# Side-chain substitutions in a minibinder against octanoyltransferase

The target is octanoyltransferase from Wolbachia pipientis wMel. Its site offers a strand for backbone pairing, flanked by a glycine-rich loop, hydrophobic patches and several basic side chains. All structures and binding effects described here are computed, not measured.

Target sequence: MTEWLISNQLIDYNCAVKSMEEKIQQIHNNSADELVWLLQHPPLYTAGISATADDIVEKLFPIYKTGRGGKHTYHGPGQRIIYLMLNLKKRNKCDIKLYIRDLSKWIINVLKQFNILGEFREDRIGIWVNHNGVEKKIAAFGIRLRKWVTYHGIALNVFPDLSHYKGIIPCGLQGYGVTSMEELGVKVPLSELDDILKKEFYKIF

Starting binder, 81 residues: SSGPPVVVDFPLSEFLRKVRSAGLEGELTALIEVEISPDGIASVNAPKSEAEVRRAARSRDPEVREVFRLVLEMLAEARRR

Co-folded model of the target and the binder:
């Protein structure tokens, strides 16, 4: 059975990470149900191991150093954070590539309900859309697996302030843009999106 | 037991190829943390120092031994780049 938690307040990044780490230990030990946690963070950047100070154009927000690979990411109000804590071993789906495909199918199906055509690129994870002839990322995937229990997940750009992305430079990548449902002309409250997220989840997971 | 945890990074497709080629995807993900960044970088995060990884690569448990031997091979390759 999968539980759903929706937090209406902005959640501190470190508190969220700690909560996920405690929950996945319980899920691994079969002492808790799987959890999908829907939330928002205050404005922040995270920094991966490859991130350097030269990758910061303007330090607009706190930077949280993480243990992951890669460079910087942005989170903030209007971006729906979807943290998934699923036991893939219990689901008999111990396949990282399949998990990424299932996440992609889920978000593509959700966006389709709002007449947004999202696409998955195997060489560039996340969900991409064509906006005025330019390919842009609308959802970023950041995934962790420990003992086949997942955590972290998806950052879906609903109505964030996209100018906040300009404070960072993703190193090693072409300058692909970001977009949001709001920039694409879709104004949806988070509560409506959350209902669709839950409905479409059970068609895939 | 002292020193920073070992983290080794590869592009996602390369990571998946390495673990599949070794036949260890199940065992690796069962024993250590795998992270996939929004940039498409896969990380093997052993919550162990390099010294601890070297000890694990000599474990009497064959599964533990083979996984951490693979981690050492990945680390050596990453350092050559």
């Amino acid at each position: 059975m999968t539980e759903w938690l929706i937090s209406n307040q902005l959640i501190d990044y470190n508190c969220a990470v700690k909560s996920m780490e405690e929950k996945i230990q319980q899920i691994h030990n079969n002492s808790a149900d799987e959890l999908v946690w829907l939330l928002q963070h205050p404005p922040l950047y995270t920094a991966g191991i490859s991130a350097t100070a030269d990758d910061i154009v303007e330090k607009l927000f706190p930077i949280y150093k993480t243990g992951r690979g890669g460079k910087h990411t942005y989170h903030g109000p209007g971006q729906r954070i979807i943290y998934l804590m699923l036991n893939l071993k219990k689901r008999n789906k111990c396949d990282i590539k399949l998990y990424i495909r299932d996440l992609s199918k889920w978000i593509i199906n959700v966006l389709k309900q709002f007449n947004i055509l999202g696409e998955f690129r195997e060489d560039r994870i996340g969900i991409w859309v064509n906006h005025n002839g330019v390919e842009k990322k609308i959802a970023a995937f950041g995934i962790r697996l420990r003992k086949w229990v997942t955590y972290h997940g998806i950052a879906l750009n609903v109505f964030p302030d996209l100018s906040h992305y300009k404070g960072i430079i993703p190193c090693g990548l072409q300058g692909y843009g970001v977009t949001s449902m709001e920039e694409l002309g879709v104004k949806v409250p988070l509560s409506e999106l959350d209902d669709i997220l839950k409905k479409e989840f059970y068609k895939i997971f | 037991s002292s020193g920073p945890p070992v983290v080794v990074d590869f592009p996602l497709s390369e990571f998946l190829r390495k673990v599949r080629s070794a036949g260890l995807e199940g065992e690796l993900t069962a024993l250590i943390e795998v992270e996939i960044s929004p940039d498409g970088i896969a990380s093997v995060n052993a919550p162990k120092s390099e010294a601890e990884v070297r000890r694990a690569a000599r474990s009497r448990d064959p599964e533990v031994r083979e996984v951490f031997r693979l981690v050492l091979e990945m680390l050596a390759e990453a350092r050559r780049r």

Each variant is made from the baseline, the best design so far, and compared with it. Target residues are marked as such; all others belong to the binder.

## 1. G26E and E33D

The backbone of helical Gly26 hydrogen-bonds to target Trp148, while strand residue Glu33 engages target Arg146 and Tyr151. What happens when the first grows and the second shrinks?

Result: The variant ranks better and becomes the baseline. Glu26 adds contact with target Cys94; Asp33 leaves target Tyr151 but lies against target Arg146, keeping the salt bridge. Either substitution could be responsible.

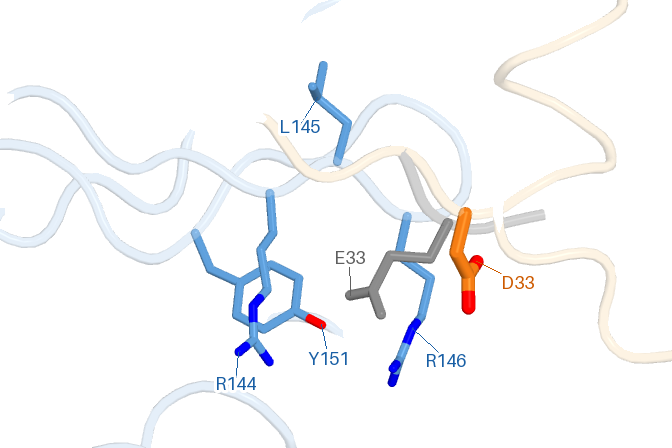
E33D is shown with the old side chain gray, the new one orange, and target residues including Arg146 and Tyr151 blue. Here and below, any dashes link polar atoms that lie close in one sampled model; the text follows the consensus of the predictions, so the two can differ.

## 2. D39E

Loop residue Asp39 rests against target Cys171. Does a longer acid matter?

Result: The substitution is predicted to be harmless, and the baseline stays. Glu39 also reaches target Gly70 and the backbone of target Lys71, perhaps offset by Ile41 leaving target Gly69.

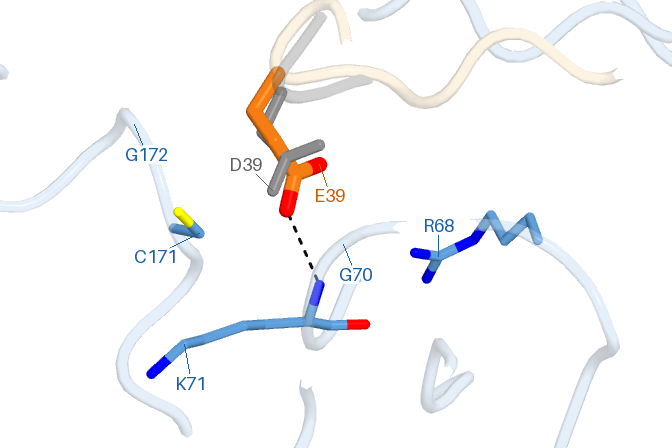
D39E appears beside target Gly70, Lys71 and Cys171.

## 3. D39I

Can a hydrophobic side chain replace Asp39 against target Cys171?

Result: The predicted effect is strongly negative. Ile39 touches target Gly70, Cys171 and Gly172, but neighboring Pro38 loses target Thr73 and Lys137. Branching next to the backbone may distort the loop.

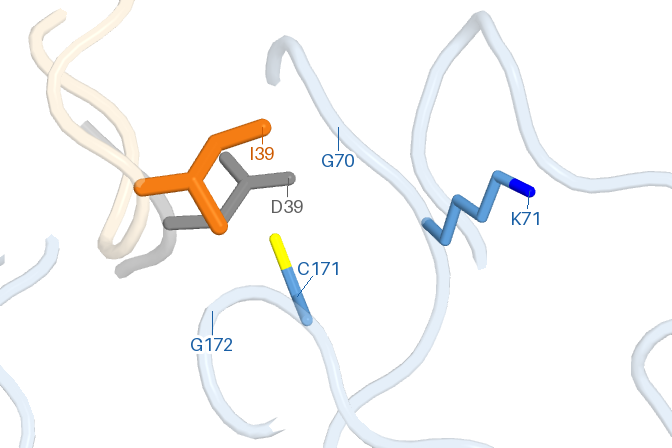
D39I is drawn with target Gly70, Cys171 and Gly172.

## 4. P38S

Loop residue Pro38 nestles against target Arg68, Thr73, Phe141 and Gly142, its backbone hydrogen-bonded to target Lys137. How does serine compare?

Result: It ranks far worse. Ser38 hydrogen-bonds with target Ile125, Lys137 and Phe141, which in this setting apparently cannot replace the ring's packing and rigidity.

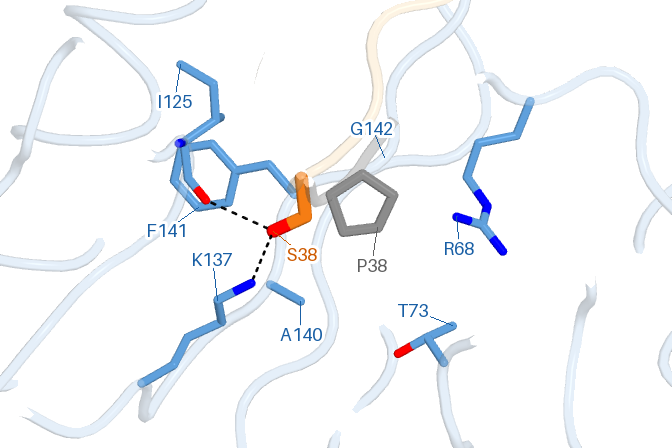
P38S sits among target Thr73, Ile125, Lys137 and Phe141.

## 5. D9F

Asp9, in the first strand, only grazes target Ile49 and Gly69. What does an aromatic ring do?

Result: The ranking hardly moves. Phe9 packs against both, while Ser43 loses its hydrogen bond to target Gly69, possibly an even trade.

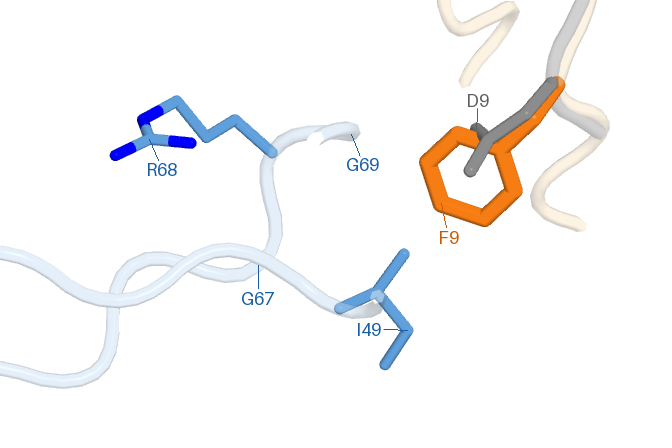
D9F is shown near target Ile49 and Gly69.

## 6. P38V

Can valine, also nonpolar, take Pro38's place against target Thr73 and Phe141?

Result: The substitution is predicted to be very harmful. The binder cannot be placed reliably, so new contacts are unknown. Proline's shape probably matters more than its hydrophobicity.

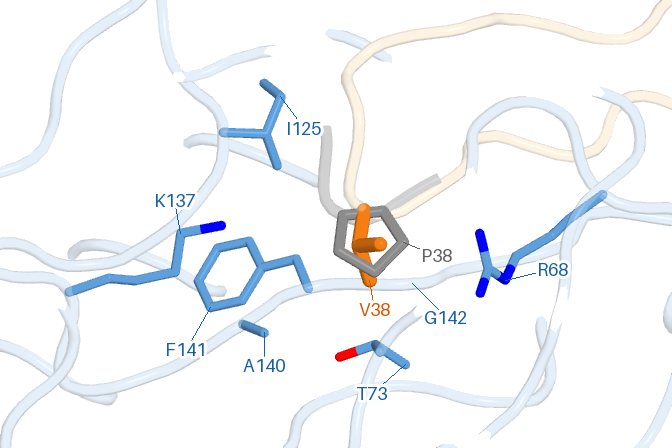
P38V appears with target Thr73, Phe141 and Gly142.

## 7. S13R and I36L

Ser13, in the first helix, has no lasting target contact; Ile36 pairs its backbone with target Ile143. What follows from changing both?

Result: The pair is expected to reduce affinity sharply. With no dependable model of the complex, contacts cannot explain the drop or assign it to either substitution.

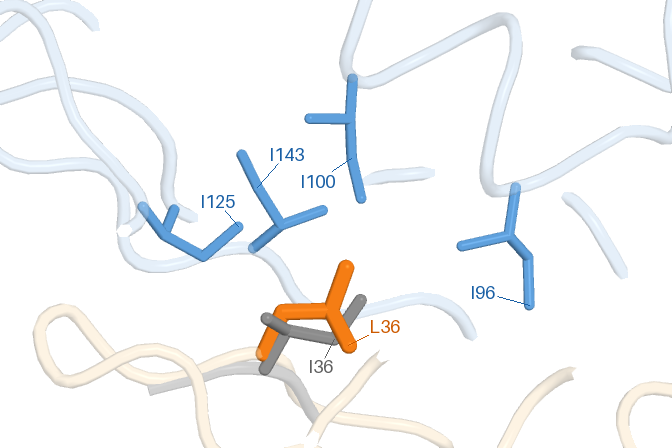
I36L is drawn with target Ile96, Ile100, Ile125 and Ile143.

## 8. I32V and D39E

Loop residue Ile32 brushes target Leu145, and Asp39 touches target Cys171. What if the first is shortened and the second lengthened?

Result: The predicted effect is positive, and both enter the baseline. Val32 remains peripheral, while Glu39 again reaches target Gly70 and Lys71. Since D39E alone is neutral, Val32 seems to matter, by itself or with Glu39, though contacts do not show why.

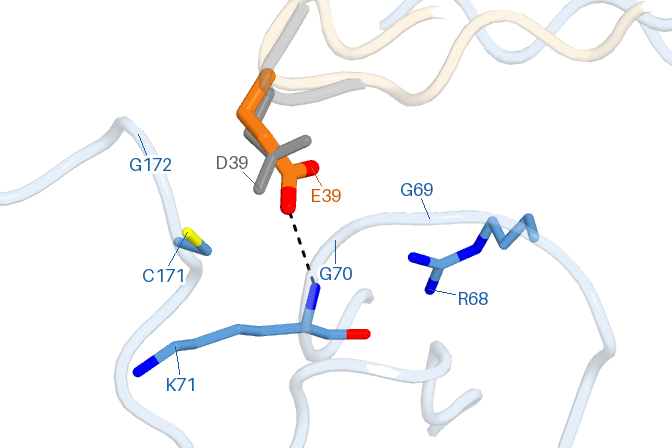
D39E lies near target Gly70, Lys71 and Cys171.

## 9. A30M and P38S

Ala30, in the second helix, skims target Lys147 and Trp148; Pro38 sits against target Thr73, Phe141 and Gly142. How do methionine and serine fare together?

Result: They rank level with the baseline and are not kept. Met30 packs against target Lys89, Lys147 and Trp148, and Ser38 repeats its earlier hydrogen bonds. Met30, or the baseline's Val32 and Glu39, may cushion the loss of proline.

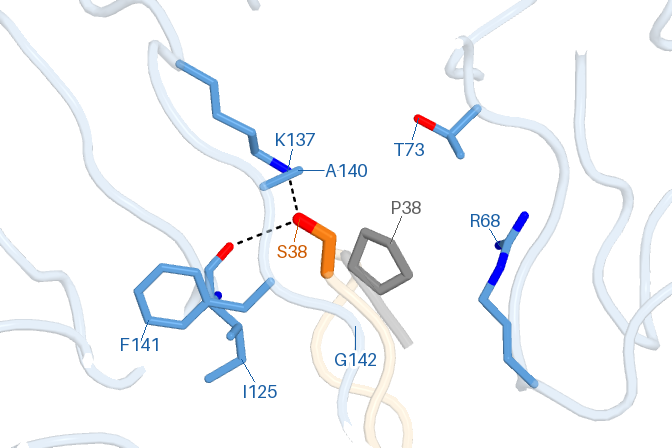
P38S is shown with target Ile125, Lys137, Ala140 and Phe141.

## 10. P38S and E39D

Pro38 contacts target Phe141, and Glu39 hydrogen-bonds to the backbone of target Lys71. What happens with serine beside a shorter acid?

Result: This variant ranks far worse, with no trustworthy bound arrangement. It echoes variant 4, suggesting that tolerance of Ser38 depends on support from other positions.

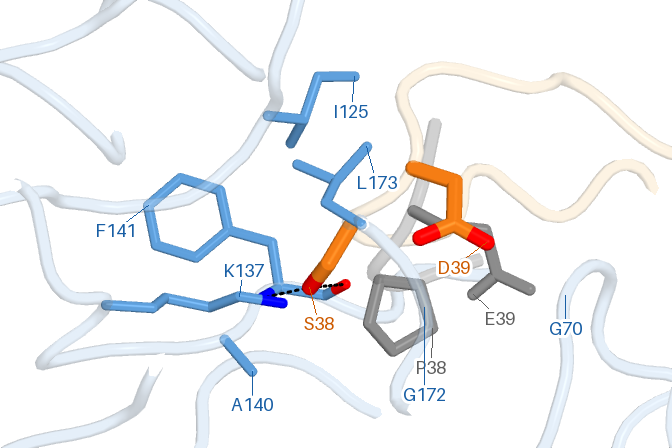
P38S and E39D appear with target Gly70, Lys137 and Phe141.

## 11. L16W and S37W

Helical Leu16 leans on target Ile96 and Lys97, while strand residue Ser37 lightly meets the loop around target Gly69. Is there room for two tryptophans?

Result: A large loss of affinity is predicted. Trp16 adds target Asp95 and Trp148, and Trp37 covers target Gly69 to Lys71. However, Arg20 loses a salt bridge to target Asp95, and Glu25 its hydrogen bond to target Ile96. The bulk may displace the helices.

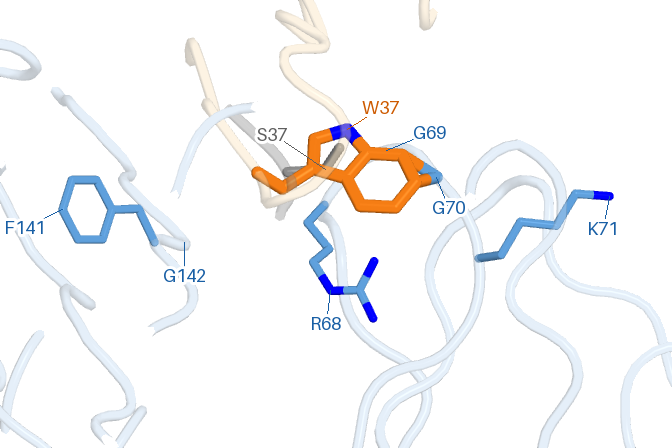
S37W is drawn beside target Gly69, Gly70 and Lys71.

## 12. T29V

Thr29, in the second helix, lies against target Leu145 and Trp148 and shares a backbone hydrogen bond with target Lys147. What if its hydroxyl becomes a methyl?

Result: The substitution is predicted to be helpful and joins the baseline. Val29 keeps the same contacts, so a nonpolar group of similar shape probably suits these hydrophobic neighbors better.

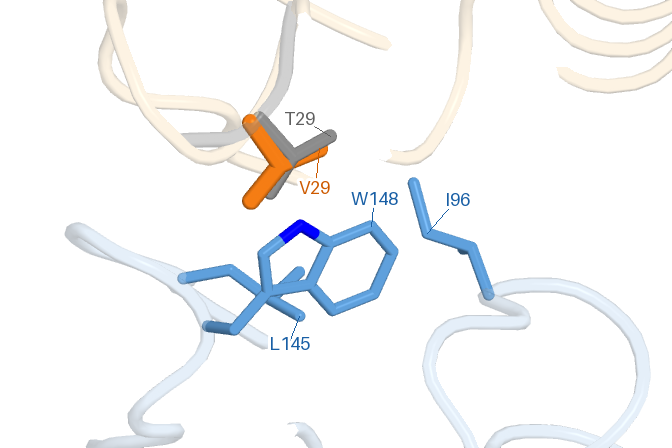
T29V sits near target Ile96, Leu145 and Trp148.

## 13. D9S and E39L

Asp9 scarcely reaches target Gly69; Glu39 contacts target Gly70, Lys71 and Cys171. What does removing both charges do?

Result: The predicted effect is neutral, leaving the baseline unchanged. Ser9 stays marginal, and Leu39 packs against Glu39's partners plus target Gly172. Position 39 apparently needs no charge, consistent with isoleucine's shape being the earlier problem.

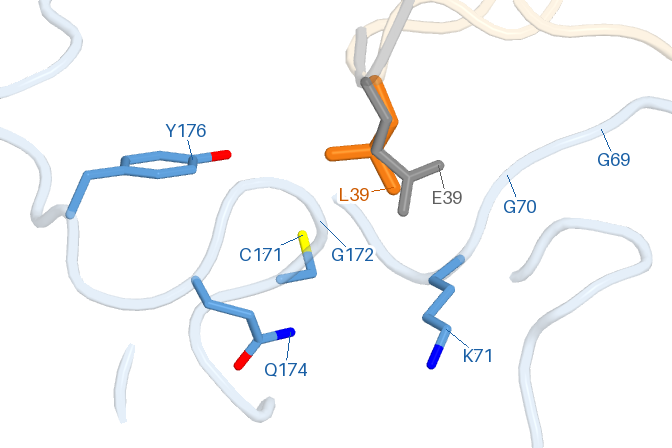
E39L appears with target Gly70, Lys71, Cys171 and Gly172.

## 14. I36L

Ile36 pairs with target Ile143 through its backbone. How does leucine fare on its own?

Result: It ranks slightly worse, despite keeping that pairing and adding contact with target Ile100 and Ile143. Isoleucine's preference for strands may explain this. The larger drop in variant 7 may involve Arg13 or that earlier baseline.

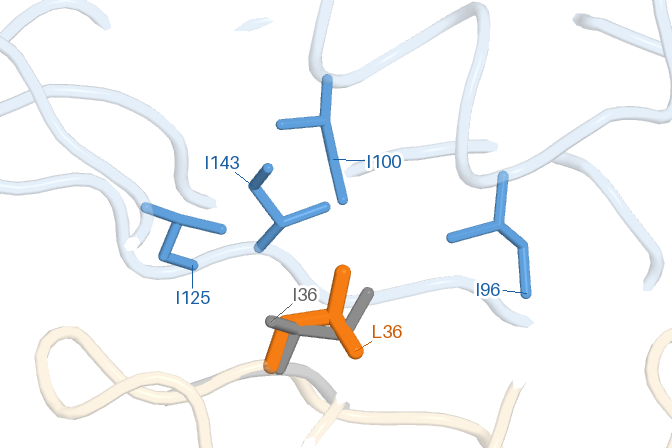
I36L is shown near target Ile100 and Ile143.

## 15. A30L and I41T

Ala30 lightly touches target Lys147 and Trp148, as third-strand Ile41 does target Gly69. Do leucine and threonine change anything?

Result: Expected affinity is about the same. Leu30 settles against both its neighbors and Thr41 stays peripheral, but Glu39 loses its contacts, perhaps cancelling any gain.

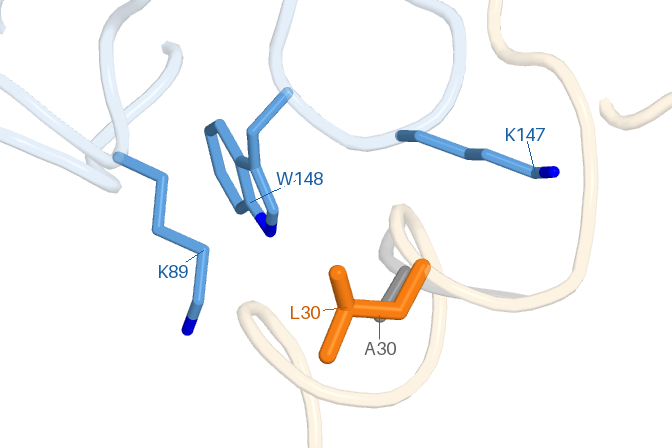
A30L is drawn with target Lys89, Lys147 and Trp148.

## 16. V7Y and D33Y

First-strand Val7 grazes target Ile49, and Asp33 forms a salt bridge with target Arg146. What do tyrosines do here?

Result: They are predicted to be harmless, without improving the ranking. Tyr7 meets target Ile49 and hydrogen-bonds to target Gly69, while Tyr33 still rests on target Arg146. New contacts may balance the lost salt bridge.

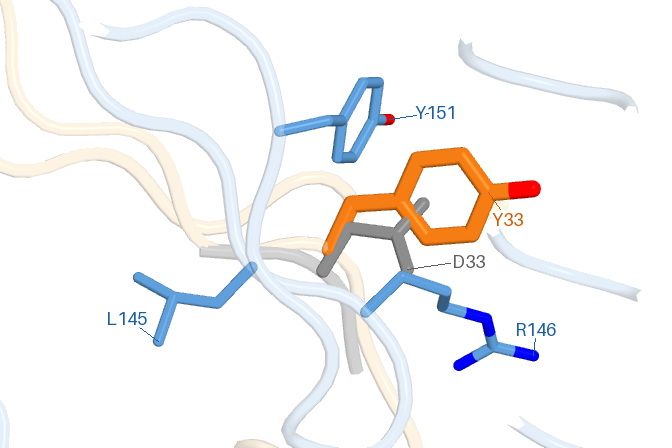
D33Y appears beside target Leu145, Arg146 and Tyr151.

## 17. R20D

Arg20, in the first helix, sits near the likewise positive target Lys97. Does reversing its charge matter?

Result: Little changes in the ranking. Asp20 removes the like-charge pairing but finds no steady partner, suggesting that the repulsion costs little.

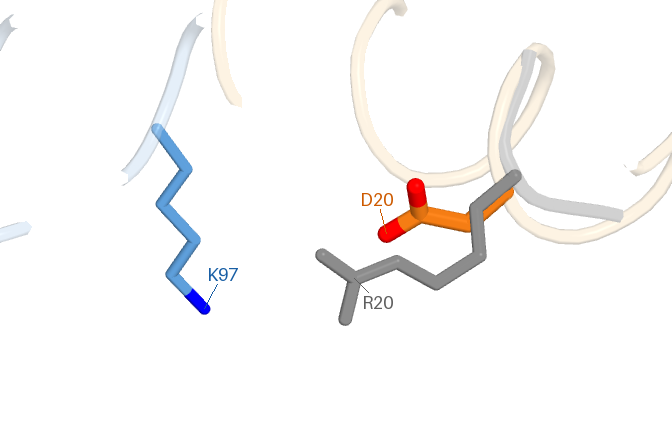
R20D is shown with target Lys97.

## 18. E35D

Strand residue Glu35 hydrogen-bonds to the backbone of target Arg68 and forms a salt bridge with target Arg144. What does shortening it do?

Result: No clear effect is predicted. Asp35 loses the bridge but touches both arginines and bonds to the backbone of target Gly69, so the bridge seems dispensable.

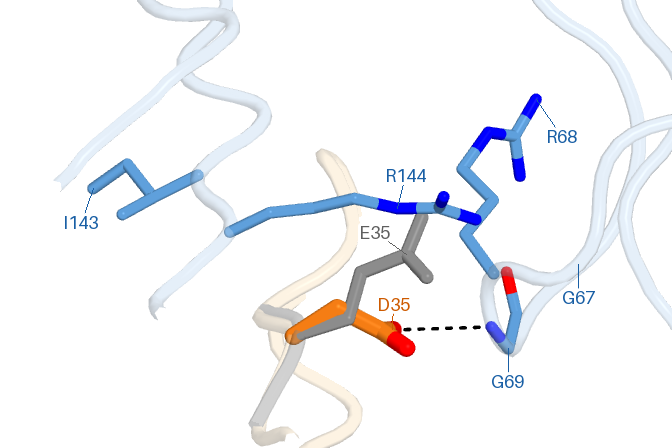
E35D lies among target Arg68, Gly69 and Arg144.

## 19. E26G and E35W

Glu26 contacts target Cys94 and Trp148; Glu35 lies against target Arg68 and Arg144. What if one side chain disappears and the other becomes aromatic?

Result: The variant ranks alongside the baseline, which stays. Gly26 retains only its backbone hydrogen bond, while Trp35 spreads over both arginines and target Thr66, Gly67 and His152. Broader packing may offset the losses.

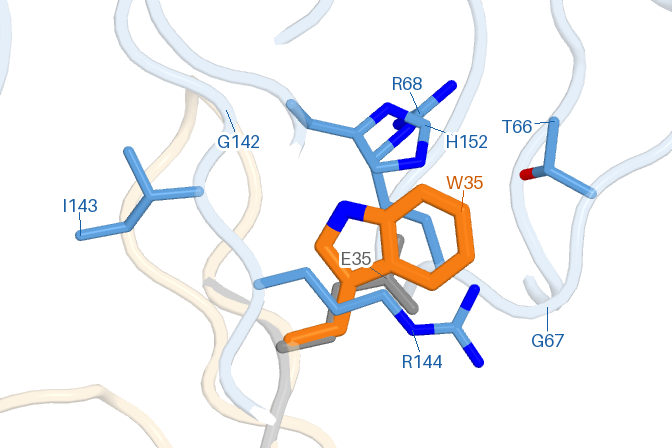
E35W is drawn with target Thr66, Arg68, Arg144 and His152.

## What does this target want from a binder?

The best design is variant 12, which carries G26E, T29V, I32V, E33D and D39E. It ranks far better than the start, and its interface is predicted with confidence.

Final sequence: SSGPPVVVDFPLSEFLRKVRSAGLEEELVALVDVEISPEGIASVNAPKSEAEVRRAARSRDPEVREVFRLVLEMLAEARRR

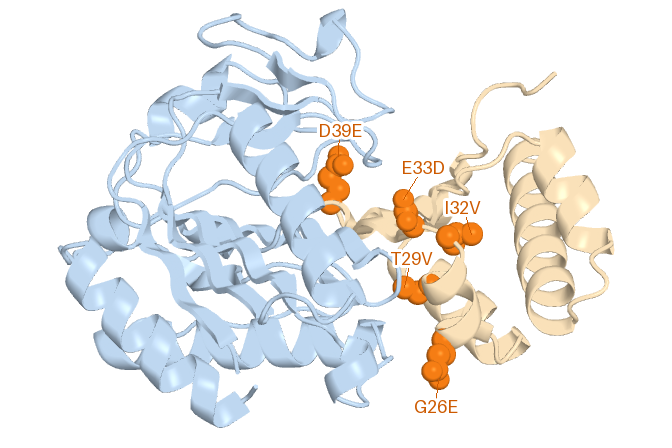
The final complex shows the target in pale blue and the binder in pale orange, with side chains that differ from the start as orange spheres.

The predictions favor a strand whose Val34 and Ile36 pair with target Leu145 and Ile143, with isoleucine slightly preferred to leucine at 36. Proline should follow at 38, against target Thr73 and Phe141. On the helices, they favor nonpolar Val29 against target Leu145 and Trp148, while Leu12, Phe15 and Leu16 cover target Ile96 and Ile100.

Acids at 33 and 35 complement target Arg146 and Arg144, although aromatic replacements are tolerated in the combinations tried. Glu26 with Asp33, and Val32 with Glu39, are favored as pairs.

The predictions argue against replacing Pro38 alone, placing isoleucine at 39, combining Arg13 with Leu36, or putting tryptophans at both 16 and 37. Extra contacts by themselves are a poor guide to predicted affinity here.